User: The target is SpaK from Shigella sonnei: MSNINLVQLVRDSLFTIGCPPSIITDLDSHSAITISLDSMPAINIALVNEQVMLWANFDAPSDVKLQSSAYNILNLMLMNFSYSINELVELHRSDEYLQLRVVIKDDYVHDGIVFAEILHEFYQRMEILNEVL

The starting design is a 94-residue minibinder: LPWANVPPSERVVLVMRRIQTPEGEKVHITYFEGADGKKAAEMILTEKEVEDLIENGDHEKNPAFFRALKQGWKALKENPNASYIILGSKNEPN

Structure prediction before any mutation:
């Protein structure tokens, strides 16, 4: 089983996106990494069962809002996500959150350029969900 | 990521996480700014010192730093076991 260096993967991905090249290894490789952007939920990144998982937590909408947005949400969730082990972005619901979640294929967790594309596409799904809620 | 559209000279990054020190748990804060990503600040503070910095600091002099600091601190208090990377700008994002 390959030894994924999550900190290095994230640093390389952010460098590809244009983050300052001087970002140093101040991150704890044993904890989740959260990338926060203004006005949007954060992207959470962690190793779960030795796989890279991404997730974003949106405030749970009311039942009325969820019902009125259901068609648009369904169309979003039917979009293919080729980087995911199950080819989809998953939607999980709890009392507090409506969560987008994806587990990334091992093929794509060793190259910061590829992972930067994954972060970009996951963020695009977040933008769509944000607009329909 | 929309942050990639921020002009490089206006980009800022704040990294915040809890660390263990001989004196107990503290908060490690690193702040980078500009096109070359210069480390503009690095500090290791107790929680009280972080709160004092937020309360007493000159937010008008360093608005991007304090926006990122407040955002990271709120998040770190809610979920203490994560490392936070805040991508921001010296001007309003978006």

Where do they meet?

Expert: The binder's fourth strand pairs with target A32, T34 and S36 through backbone hydrogen bonds. Its N-terminal loop lies against target I17, G18, C19 and Y123, while its first two strands reach target P20, I23 and D26. All structures and outcomes here are computed, with no measured affinities behind them.

User: How does the candidate Q71Y/N81I/S83Y fare?

Expert: It is a predicted loss, so the start remains the working design. Originally, binder Q71 rests on target S36, N81 grazes target S31 and A32, and S83 sits in the paired strand against target L27. The candidate has no reliable modelled placement. Added bulk may crowd the pairing, but no single substitution can be blamed.

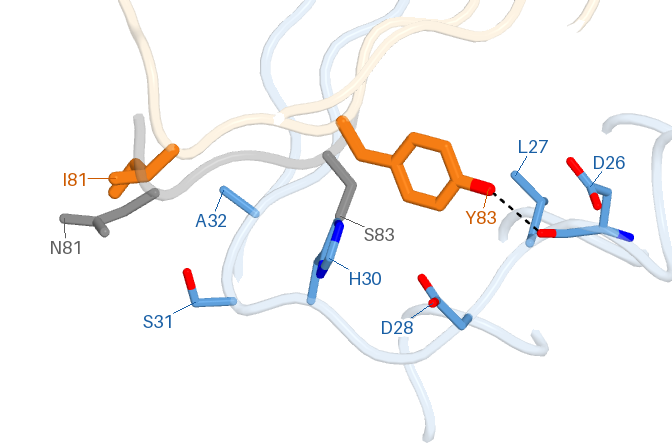
S83Y and N81I near target L27, S31 and A32, with old side chains gray, new ones orange and target residues blue. Here and below, any dashes link polar atoms that lie close in one sampled model; the description keeps to bonds found in a majority of the models.

User: What about A4S?

Expert: Predicted binding is about the same, and alanine stays. This loop residue only brushes target I17. Serine adds a hydrogen bond to that residue's backbone, perhaps merely replacing one with water.

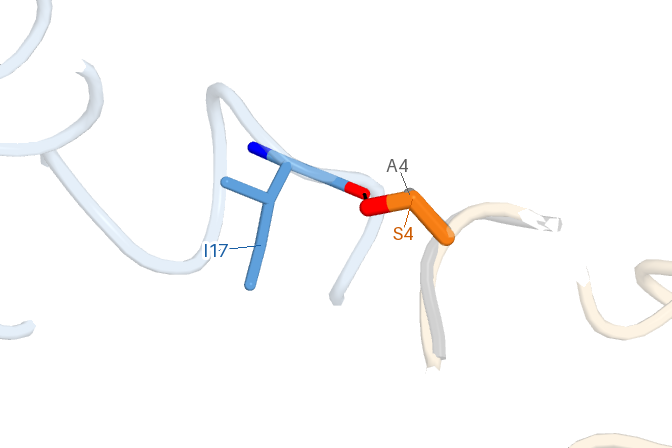
A4S beside target I17.

User: And P93H/N94R?

Expert: The model sees no real difference, so neither is kept. These C-terminal residues make no lasting target contact before or after.

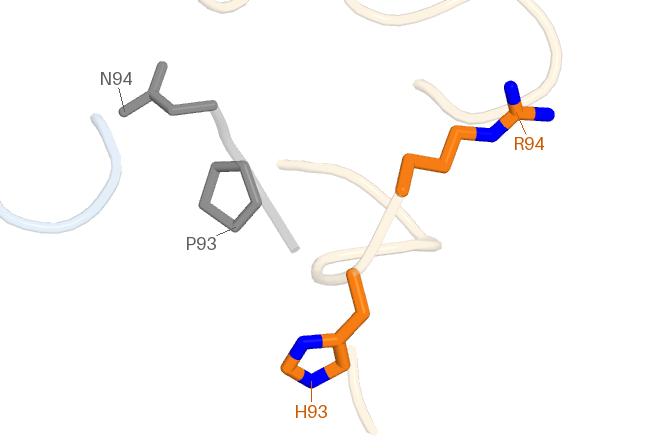
P93H/N94R, with the old binder overlaid on the new pose and no target residue near enough to draw.

User: What does W3Y/K39W do?

Expert: This candidate is less likely to bind, by the model, and is dropped. Binder W3 lies against target G18 and C19, whereas K39, in the third strand, has no stable contact. The new complex cannot be placed with confidence. Shrinking the tryptophan ring is a plausible cause, though K39W could contribute.

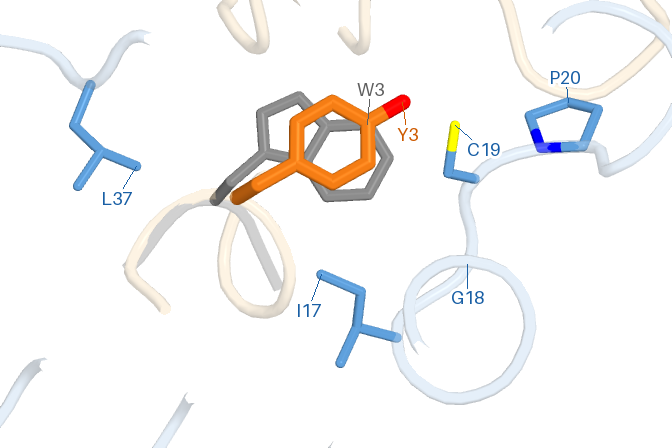
W3Y near target I17, G18 and C19.

User: How about D36L?

Expert: The prediction is essentially unchanged, so aspartate remains. In its loop, binder D36 skims target P20 and P21, and leucine just skims P20, apparently too distant to bury its nonpolar surface.

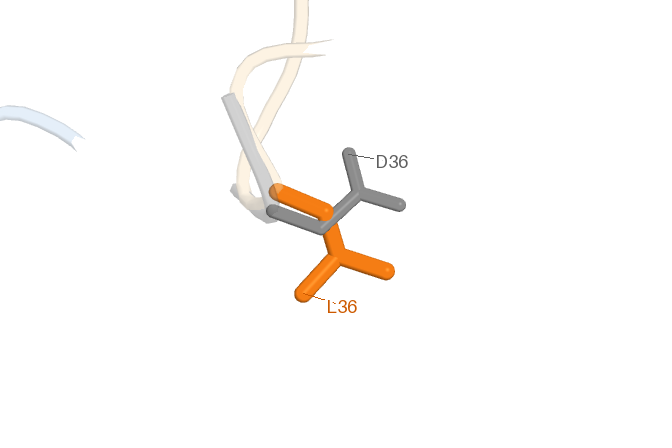
D36L, with no target residue close enough to draw.

User: What comes of S83K?

Expert: A predicted loss, so serine is retained. Binder S83 touches target L27 while its backbone pairs with target A32 and T34. With lysine, the model finds no dependable binding arrangement, suggesting that a long, charged side chain fits poorly there.

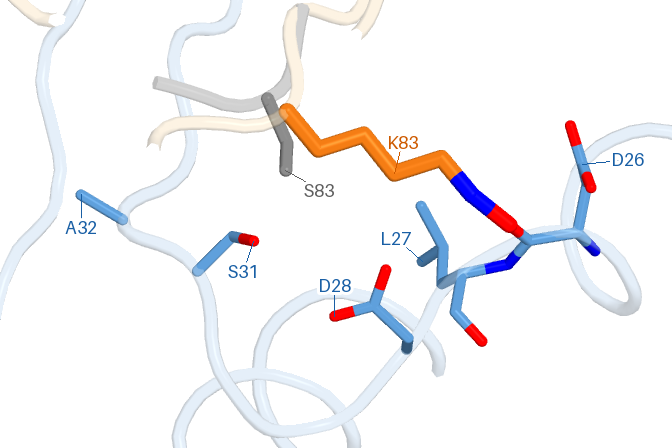
S83K near target D26, L27 and A32.

User: What happens with G37L/N79Q?

Expert: A slight predicted gain makes this the working design. Binder G37 hardly reaches target P20 and S22, but leucine settles against the nonpolar ring of P20. In another loop, binder N79 has no steady partner, while the longer glutamine hydrogen-bonds to target N44. Either substitution could be responsible.

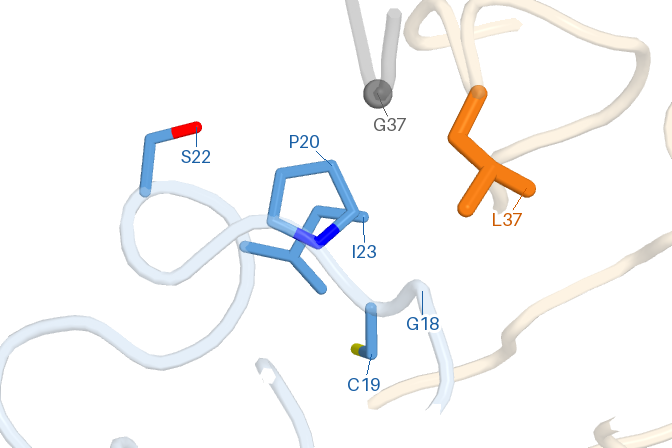
G37L near target P20, S22 and I23.

User: And F32H/Q79N/Y84I?

Expert: This is a large predicted gain, and all three enter the working design. In the binder's second strand, histidine keeps phenylalanine's contact with target I23. Returning to N79 gives up the bond to target N44 and only grazes target A32 and T34. Binder I84 rests on target T34, as tyrosine does. Beta-branched isoleucine favors strand geometry and might steady the pairing, but the contacts neither explain the size of the gain nor single out one substitution.

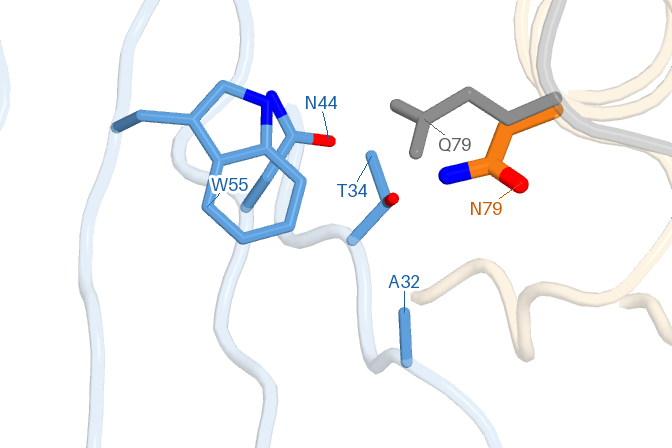
Q79N near target A32, T34 and N44.

User: How does A82P/I85L compare?

Expert: It is far less likely to bind, by the model, and is set aside. Proline keeps alanine's loop contact with target A32. Binder I85 nestles against target L14, I24 and I33; leucine preserves the strand pairing but trades I33 for I35. Elsewhere, binder R17 loses its hold on target D26. Proline's rigidity or leucine's different branching could be unsettling the fit.

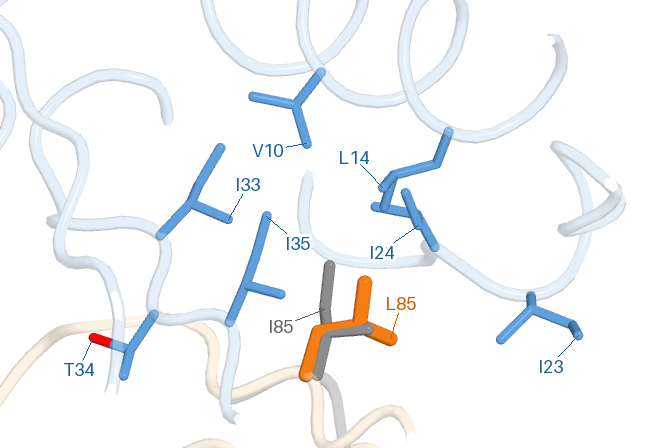
I85L among target L14, I24, I33 and I35.

User: What about R11K?

Expert: Predicted binding holds level, and arginine stays. In the binder's first strand, R11 lightly brushes target I17 and G18. Lysine keeps the positive charge and hydrogen-bonds to the I17 backbone, without evident benefit.

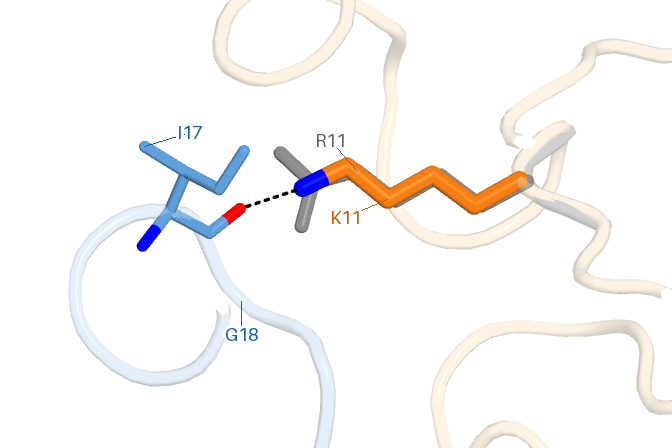
R11K beside target I17 and G18.

User: What does W3L do?

Expert: It brings a large predicted loss, so the working design keeps tryptophan. Binder W3 spreads across target I17, G18 and C19, whereas leucine scarcely reaches I17. Nearby, binder L1 lets go of target H120 and Y123, and binder A4 leaves target I17. The broad indole ring seems to anchor the whole N-terminal loop.

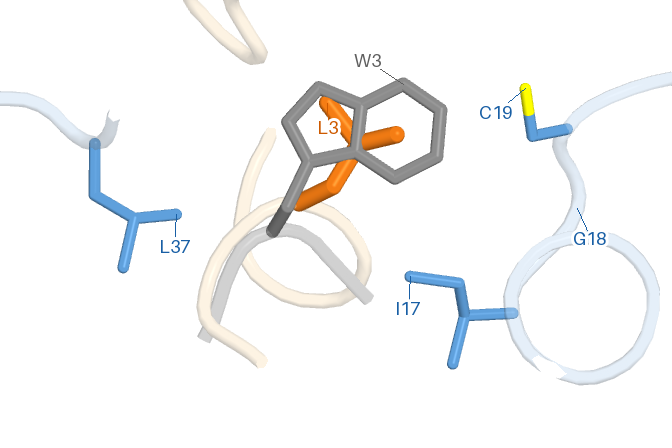
W3L near target I17, G18 and C19.

User: And Q71L/S83V?

Expert: The model predicts a loss, and neither is carried forward. From the binder's second helix, Q71 hydrogen-bonds to target S36 and the backbone of target L37. Leucine's side chain cannot make those bonds and merely skims target S36 and D38. Binder V83 maintains the strand pairing but lacks serine's contact with target L27. Either change could matter.

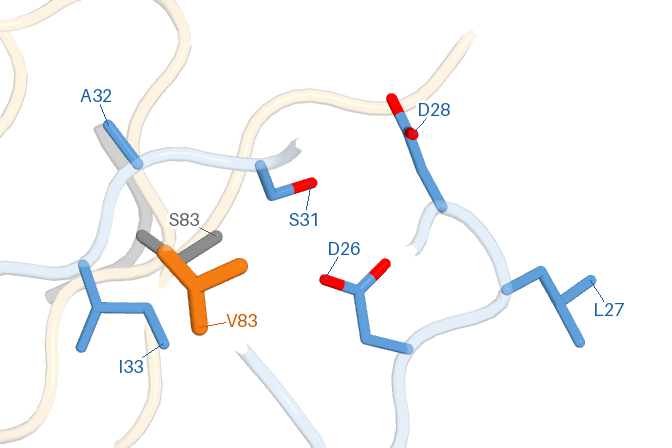
S83V near target L27 and A32.

User: How does I86V fare?

Expert: This candidate is more likely to bind, by the model, and becomes the working design. In the paired strand, binder I86 makes only glancing contact with target S36, while valine sits against it. One carbon smaller and still beta-branched, valine may let the strands fit together more comfortably.

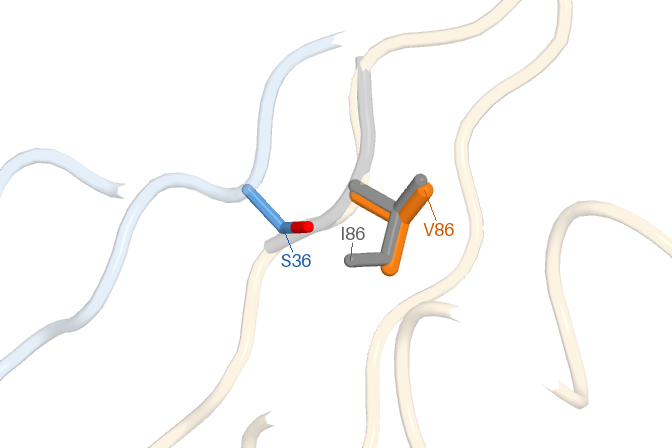
I86V beside target S36.

User: What happens with Q71R?

Expert: There is no appreciable predicted change, so glutamine remains. Both residues hydrogen-bond to target S36 and the backbone of target L37. Arginine also reaches the S36 backbone, but appears to do much the same job.

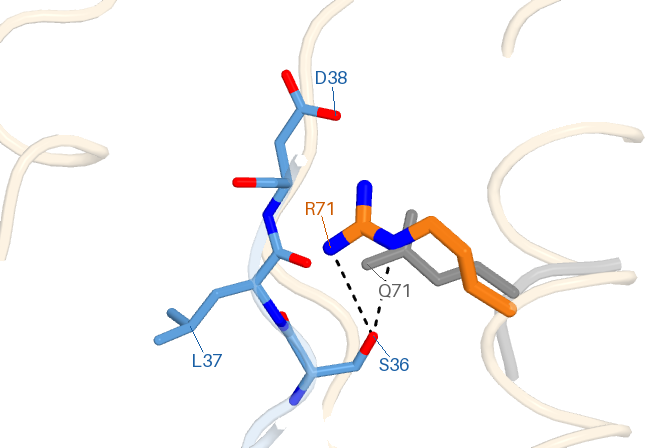
Q71R near target S36, L37 and D38.

User: Which design comes out best overall?

Expert: The one carrying F32H/G37L/Y84I/I86V, a large predicted gain over the start, with a confidently modelled interface.

Its sequence is: LPWANVPPSERVVLVMRRIQTPEGEKVHITYHEGADLKKAAEMILTEKEVEDLIENGDHEKNPAFFRALKQGWKALKENPNASIIVLGSKNEPN

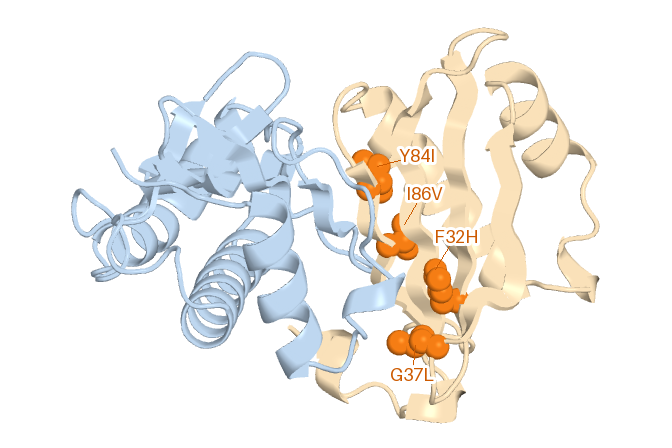
The whole final complex, with the target pale blue, the binder pale orange and side chains that differ from the start as orange spheres.

User: What does this target want from a binder?

Expert: The predictions favor a strand, binder residues 83 to 87, paired with target A32, T34 and S36. Along it they favor small serine at 83, beta-branched residues at 84 and 85, and compact valine at 86. Binder I85 and L87 meet nonpolar target side chains, including L14, I33 and I35. The preferences at 84 and 85 rest on combined substitutions, so they are less certain.

The model also favors tryptophan at binder position 3, covering target I17 to C19, and a hydrogen-bonding glutamine or arginine at 71. Binder H32 and L37 cover the patch at target P20 and I23, though neither is tested alone.

The clearest things to avoid, by these predictions, are leucine at binder position 3 and lysine at 83. Every candidate replacing W3 or S83 fares worse, and A82P/I85L is strongly disfavored as a pair. Extra hydrogen bonds to the target I17 backbone bring no predicted advantage.